Nanobody design against intercellular adhesion molecule 2-like from Passeriformes

Target sequence: LPERVVLDPVPALEVGQSHNLTCHVVEVAPLRNLTVTLRRGEETLRTQKFGGAEGSASVVVSHLLPVSRQDHGQDVTCHAELSLRPHGPLFARAAVPVTLSVF

Starting nanobody, numbered sequentially along the chain: QVQLVESGGGLVQAGGSLRLACIASGRTSSIEVMAWFRQAPGKEREFVAAIFWSINVAYYGESVKGRFTISRDNAKNTVYLQMNRLKPEDTAVYFCAAHNRRGVIINSPSEYDFWGQGTQVTVSS

This is the structural model for those sequences.
């Protein structure tokens, strides 16, 4: 189970630049069946699935965001899910959202 | 320190719809997840749906996927369960639940700290 899910802080952004949004999923075990989803508002920016690994690991999911005026005031969110097959326990954890500020 | 009050239950014919509401009060700023569970007579409590308080991400039990929708209105401290295409098998007492801990097994009743009194939903054939 992930110990924590954390988004990197995002500085004030300028239109026309790109910024790498980064989500850390810390000390997750097992990596098998881990899904990490990065969103802006209600739009999915990236979904990363993991598999195969045993033991504890930390992973990073990132997405290069081309900055537009419409991003101002939008929340970036990240959440991690673990499901051990169709009827087993469902673990989920979300990072504190980051609100974008755009010039 | 969180109190939960359900409303919206009642009697409905198969194929019909109901909307349940759960109003949270008290120290609601600490809520991480809100959920609905249900319990039919003689059965164990069953996970229905859950939603993160801080983001609009929801999860559903297999028996209700595609028919039920959970949503939240944080300004009103309220979670809703829209129940469509109801079946007699949906008859149960529906409970609202909340927890304030991070990193939980969302579909396990033992993971939830606060519970409402329940509201009866009866679906006639």
């Amino acid at each position: 189970l992930p110990e924590r899910v954390v988004l990197d802080p995002v500085p004030a952004l300028e239109v026309g630049q790109s910024h790498n949004l980064t989500c850390h999923v810390v000390e997750v075990a097992p990596l098998r069946n881990l899904t990490v989803t990065l969103r802006r508002g209600e739009e999915t920016l990236r979904t990363q699935k993991f598999g195969g690994a045993e033991g504890s690991a930390s992973v990073v999911v990132s997405h290069l965001l081309p900055v537009s005026r419409q991003d101002h005031g939008q929340d970036v969110t990240c959440h991690a899910e673990l499901s051990l097959r169709p009827h087993g326990p469902l673990f989920a954890r979300a990072a504190v959202p980051v609100t974008l500020s755009v010039f | 320190q969180v109190q939960l009050v359900e409303s919206g239950g009642g009697l409905v014919q198969a194929g019909g719809s109901l909307r349940l509401a759960c109003i949270a009060s008290g120290r609601t700023s600490s809520i991480e997840v809100m959920a609905w569970f249900r319990q039919a007579p003689g059965k164990e409590r069953e996970f229905v749906a859950a939603i993160f308080w801080s983001i609009n991400v929801a999860y559903y039990g297999e028996s209700v996927k595609g028919r039920f929708t959970i949503s939240r209105d944080n300004a009103k401290n309220t979670v809703y369960l829209q129940m469509n295409r109801l079946k007699p098998e949906d008859t149960a007492v529906y409970f609202c639940a909340a927890h304030n801990r991070r990193g939980v097994i969302i579909n396990s009743p033992s993971e939830y700290d606060f519970w409402g009194q329940g509201t009866q939903v009866t679906v006639s054939s």

Every structure and binding effect described here is a computed prediction, not a measurement.

1. True or false: N56M+V57Y would cost the binder some of its binding. Prediction: true, binding is lost. In the starting CDR2, N56 hydrogen-bonds to target E42 and, through its backbone, R39, while V57 rests against target H79. The variant has no reliable pose. Lost polarity or added bulk could be responsible, and the starting design remains the current lead.

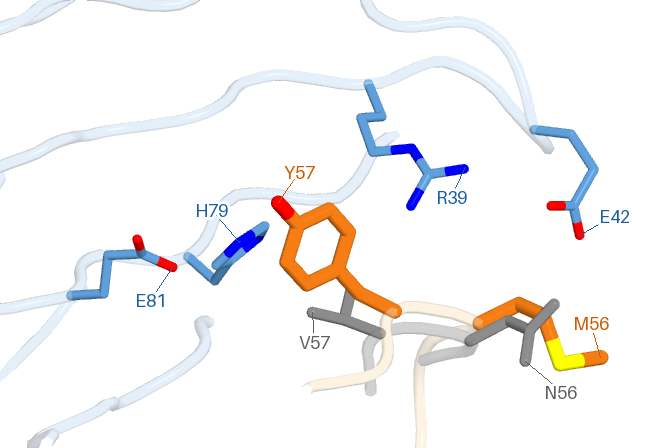
N56M+V57Y near target R39, E42 and H79, with old side chains gray, new ones orange and target residues blue. These views use one predicted model apiece and draw its polar contacts as dashes; a bond that most other predictions lack is treated as absent in the text.

2. Is F52Y+Y59R an upgrade? Prediction: no, a large downgrade. Binder F52 lies across target A92, R93 and A94; binder Y59 hydrogen-bonds to target E81 and touches L90 and A92. Arginine might seem a natural partner for E81, but no convincing complex emerges. Neither change can be blamed alone, and both are dropped.

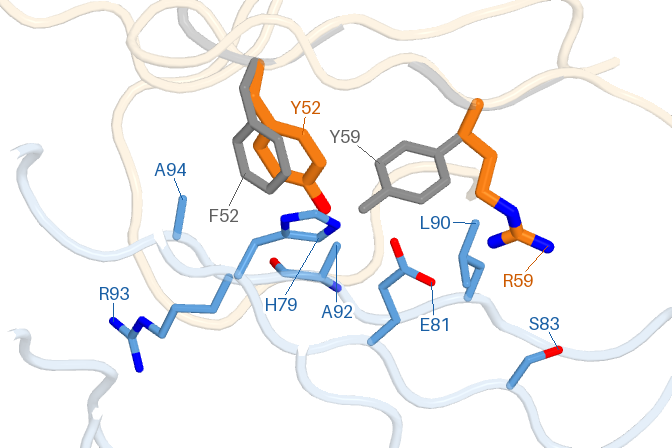
F52Y+Y59R laid onto the earlier design's pose, near target E81, L90, A92 and A94.

3. Tighter or looser binding after S54I+I105F? Prediction: tighter. In CDR3, I105 rests on target P89, whereas F105 also reaches L1, L90 and F91, a nonpolar patch suited to an aromatic ring. In CDR2, I54 only grazes the target around P97, as serine did. Despite some lost packing at binder I106 and N107, the ring plausibly drives the gain, though it is not tested alone. This design becomes the current lead.

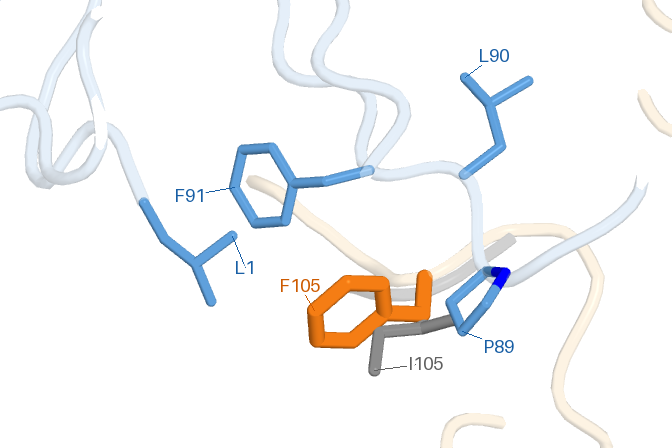
I105F beside target L1, P89, L90 and F91.

4. How does N107L rate for binding? Prediction: very harmful, most likely. Binder N107 hydrogen-bonds to the backbone of target G88 and L90 and sits against P89. Leucine is similar in size, but its side chain cannot form those bonds and finds no lasting contact. The amide appears to anchor this end of CDR3, and N107 stays.

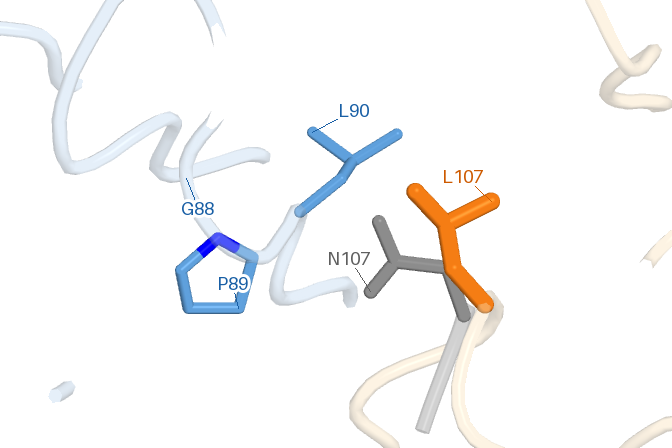
N107L beside target G88, P89 and L90.

5. Suppose I55T were introduced. What would happen to binding? Prediction: it would likely improve. Binder I55 contacts target T77, H79, A94 and P97. Threonine stays against T77 and H79 and adds a hydrogen bond to H79, which binder F52 and Y59 now engage too. This cluster seems to outweigh the loss of binder N56's bonds to target R39 and E42. I55T joins the current lead.

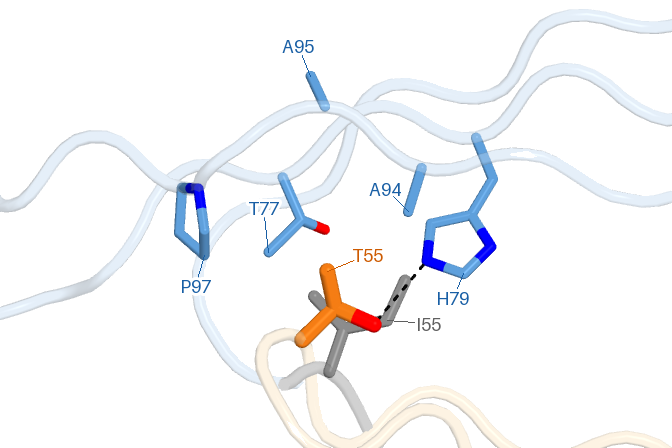
I55T among target T77, H79, A94 and P97.

6. True or false: Y59H+R102K would cost the binder some binding. Prediction: true, and a great deal of it. Binder Y59 now hydrogen-bonds to both H79 and E81 of the target, while binder R102 merely brushes the strand around R93. No dependable pose is found. The shorter reach of histidine is the likelier cause, although the pairing leaves that open. Both changes are discarded.

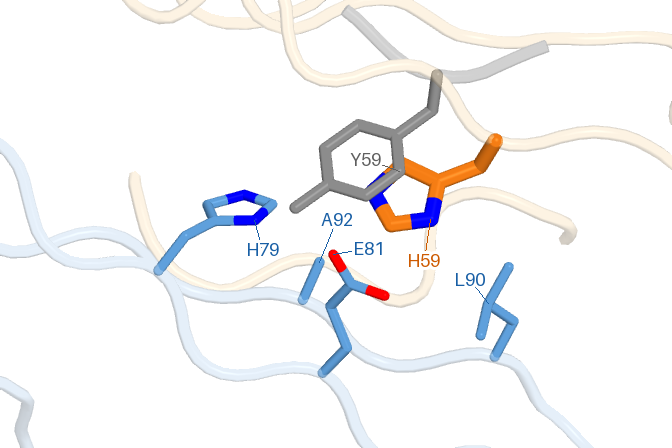
Y59H near target H79, E81, L90 and A92.

7. Is V104A an upgrade? Prediction: yes, an upgrade. Valine and alanine both pair with target A92 backbone to backbone, and binder N107 regains its packing on target L90. Since position 104 binds through its main chain, a smaller side chain may let CDR3 settle more comfortably against the strand. The current lead takes on V104A.

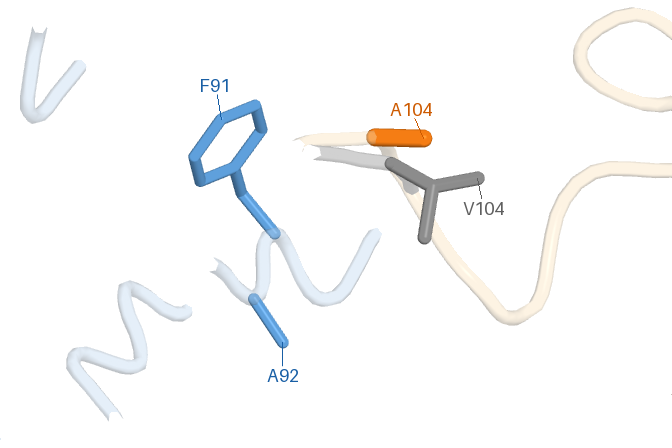
V104A beside target F91 and A92.

8. Tighter or looser after V57I? Prediction: much looser. Isoleucine touches target R39 and H79 just as valine does, but binder T55 loses its hydrogen bond to H79 and its packing on H79 and P97. The extra carbon may nudge CDR2 out of place, and new contacts from binder E62 and R102 do not compensate. V57 is kept.

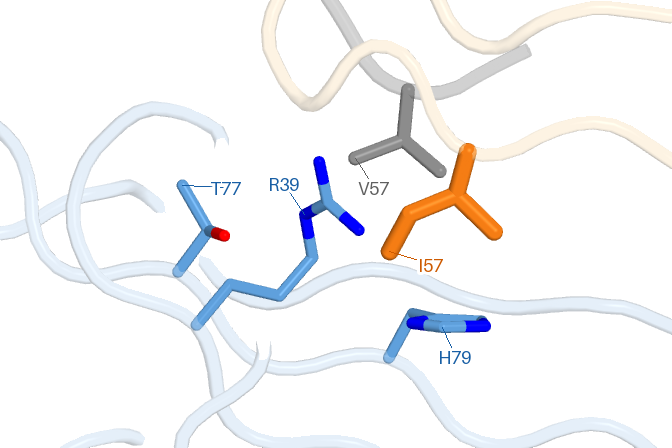
V57I near target R39, T77 and H79.

9. How should V57T be rated? Prediction: strongly harmful, most likely. Threonine keeps valine's shape and its contact with target H79, trading packing on R39 for a hydrogen bond. Binder T55 again slips off target P97. The contacts hardly explain so large a drop, but with V57I it suggests that both size and nonpolar character matter here. The current lead stands.

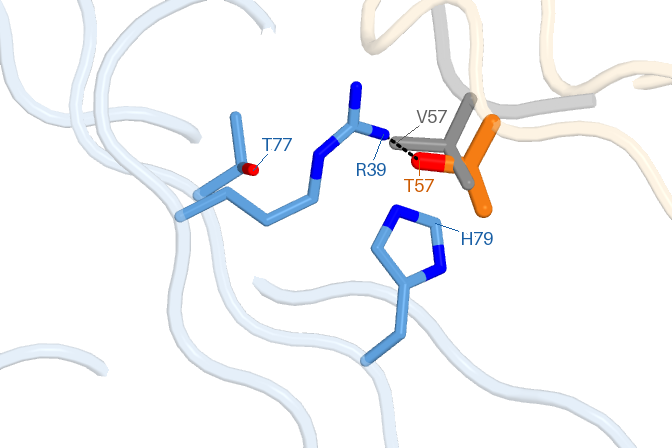
V57T near target R39, T77 and H79.

10. Suppose the binder carried T55V+F105S. What then? Prediction: binding would probably weaken sharply. V55 has no hydroxyl for target H79. S105 bonds to the backbone of target L90 and still touches F91, but gives up L1, L84 and P89. Binder A104 also loses its pairing with target A92, while binder E32 gains a salt bridge to target R93. Either change could be costly, and neither is kept.

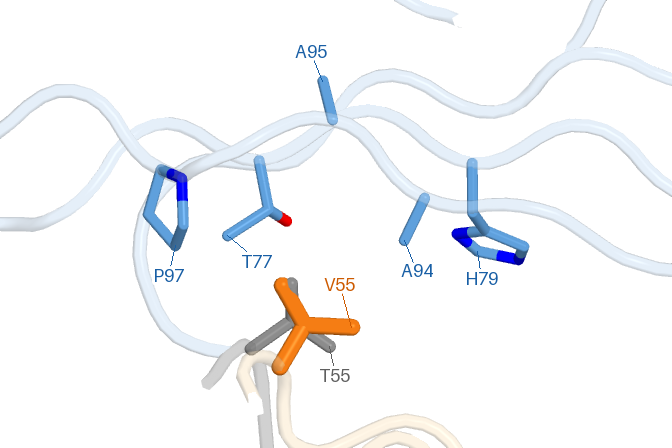
T55V among target T77, H79, A94 and P97.

11. True or false: N107I would cost the binder some binding. Prediction: true, the loss is severe. Asparagine's bonds to the backbone of target G88 and L90 are unavailable to an isoleucine side chain, and the variant has no trustworthy pose. Together with N107L, this points to a need for hydrogen bonding here. N107 remains.

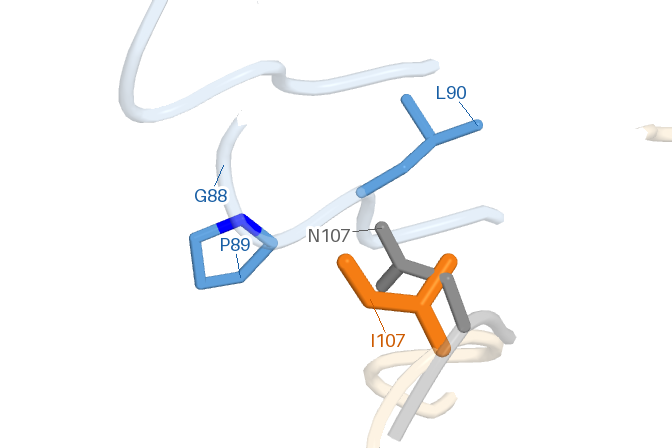
N107I near target G88, P89 and L90.

12. Is R102P+G103Y an upgrade? Prediction: no, a steep downgrade. Binder R102 and G103 only skim the target strand around A92 and R93. Proline also makes little contact, while tyrosine adds packing on target F91 and R93, so the contacts do not explain the decline. Introducing proline and removing glycine both restrict the backbone, which may strain CDR3. The pair is set aside.

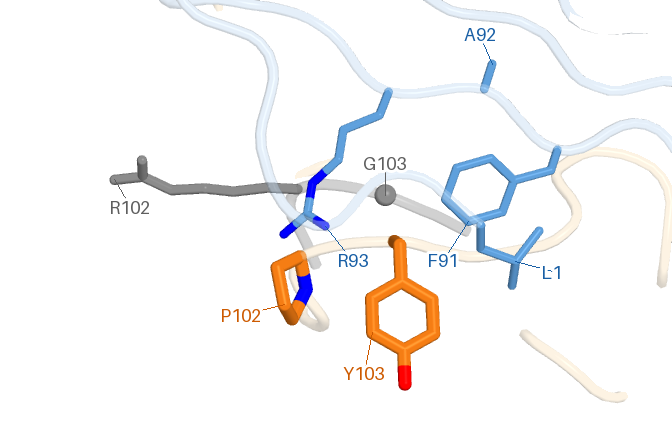
R102P+G103Y beside target F91, A92 and R93.

13. Tighter or looser after A104I? Prediction: looser. The backbone pairing with target A92 survives and binder R102 gains a backbone hydrogen bond to target R93, but binder T55 leaves target P97. Alanine has now outperformed both valine and isoleucine, suggesting that branched bulk here disturbs the overall fit. A104 stays.

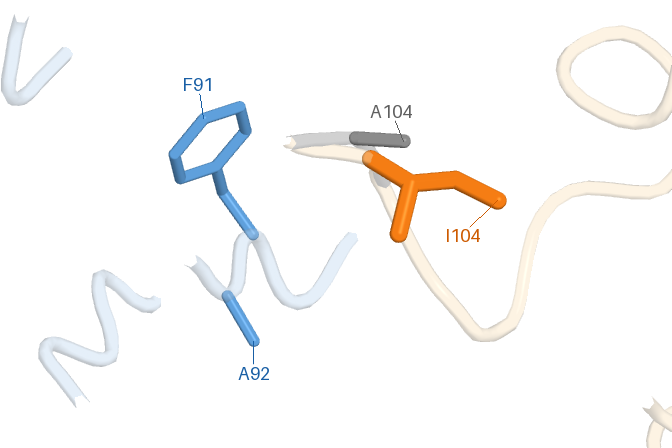
A104I beside target F91 and A92.

14. What rating does Y59I earn? Prediction: very harmful, most likely. Binder Y59 packs against target E81 and L90 and hydrogen-bonds to H79 and E81. Isoleucine offers neither ring nor hydroxyl, and no credible pose results. This single change supports the idea that tyrosine's reach and polar tip matter, as the paired changes suggested. Y59 is retained.

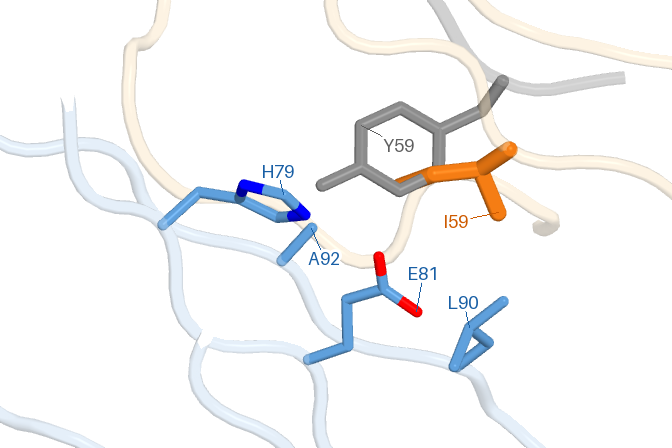
Y59I near target H79, E81, L90 and A92.

15. Suppose G103W were introduced. How would binding respond? Prediction: it would probably fall a long way. Binder G103 makes only glancing contact with target F91, A92 and R93, yet with tryptophan the complex cannot be placed reliably. As with G103Y, the loop may need glycine's flexibility or lack room for a ring. The current lead is unchanged.

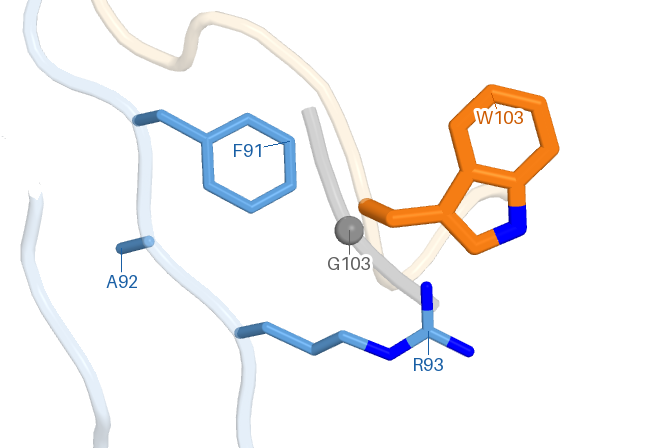
G103W near target F91, A92 and R93.

16. True or false: T55S would cost the binder some binding. Prediction: true, and heavily so. Serine keeps the hydrogen bond to target H79 and the contact with T77, but no longer packs on H79 or P97, and binder Y59 loses its bond to H79. New contacts, including a salt bridge from binder R72 to target E42, do not make up for this. Threonine's methyl group seems to matter alongside its hydroxyl, and T55 stays.

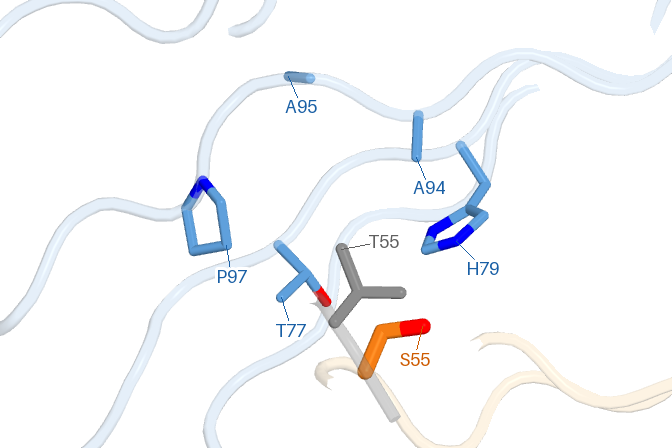
T55S among target T77, H79, A94 and P97.

The best design overall is design 7, carrying S54I+I55T+V104A+I105F. It is predicted to bind far better than the starting nanobody, with moderate confidence in the modelled interface.

Final sequence: QVQLVESGGGLVQAGGSLRLACIASGRTSSIEVMAWFRQAPGKEREFVAAIFWITNVAYYGESVKGRFTISRDNAKNTVYLQMNRLKPEDTAVYFCAAHNRRGAFINSPSEYDFWGQGTQVTVSS

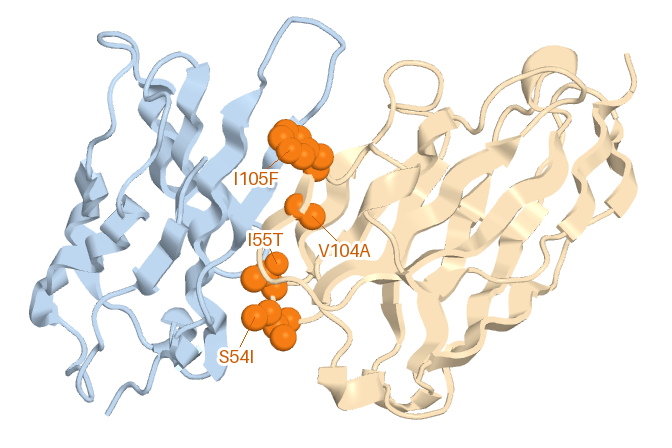
The whole final complex, with the target pale blue, the binder pale orange and the side chains that differ from the start as orange spheres.

What does this target want from a binder? The predictions favor a CDR3 that runs along target G88 to A92, with backbone pairing from binder 104 and 106. That stretch does best with glycine at 103, a small side chain at 104 and asparagine at 107 to bond to the target backbone. An aromatic ring at 105 also appears to help by covering target L1, L84, P89 and F91.

In CDR2, the predictions favor close complementarity around target H79: threonine at 55 for both packing and hydrogen bonding, valine at 57 against R39 and H79, and tyrosine at 59 linking H79 and E81. Binder F52 and I54 add nonpolar contact with target A92, A94 and P97, though neither is tested alone.

They argue against aliphatic replacements at 59 or 107, bulk at 103 or 104, and even conservative changes to T55 or V57. An added hydrogen bond or salt bridge is not enough in these models when the existing fit is disturbed.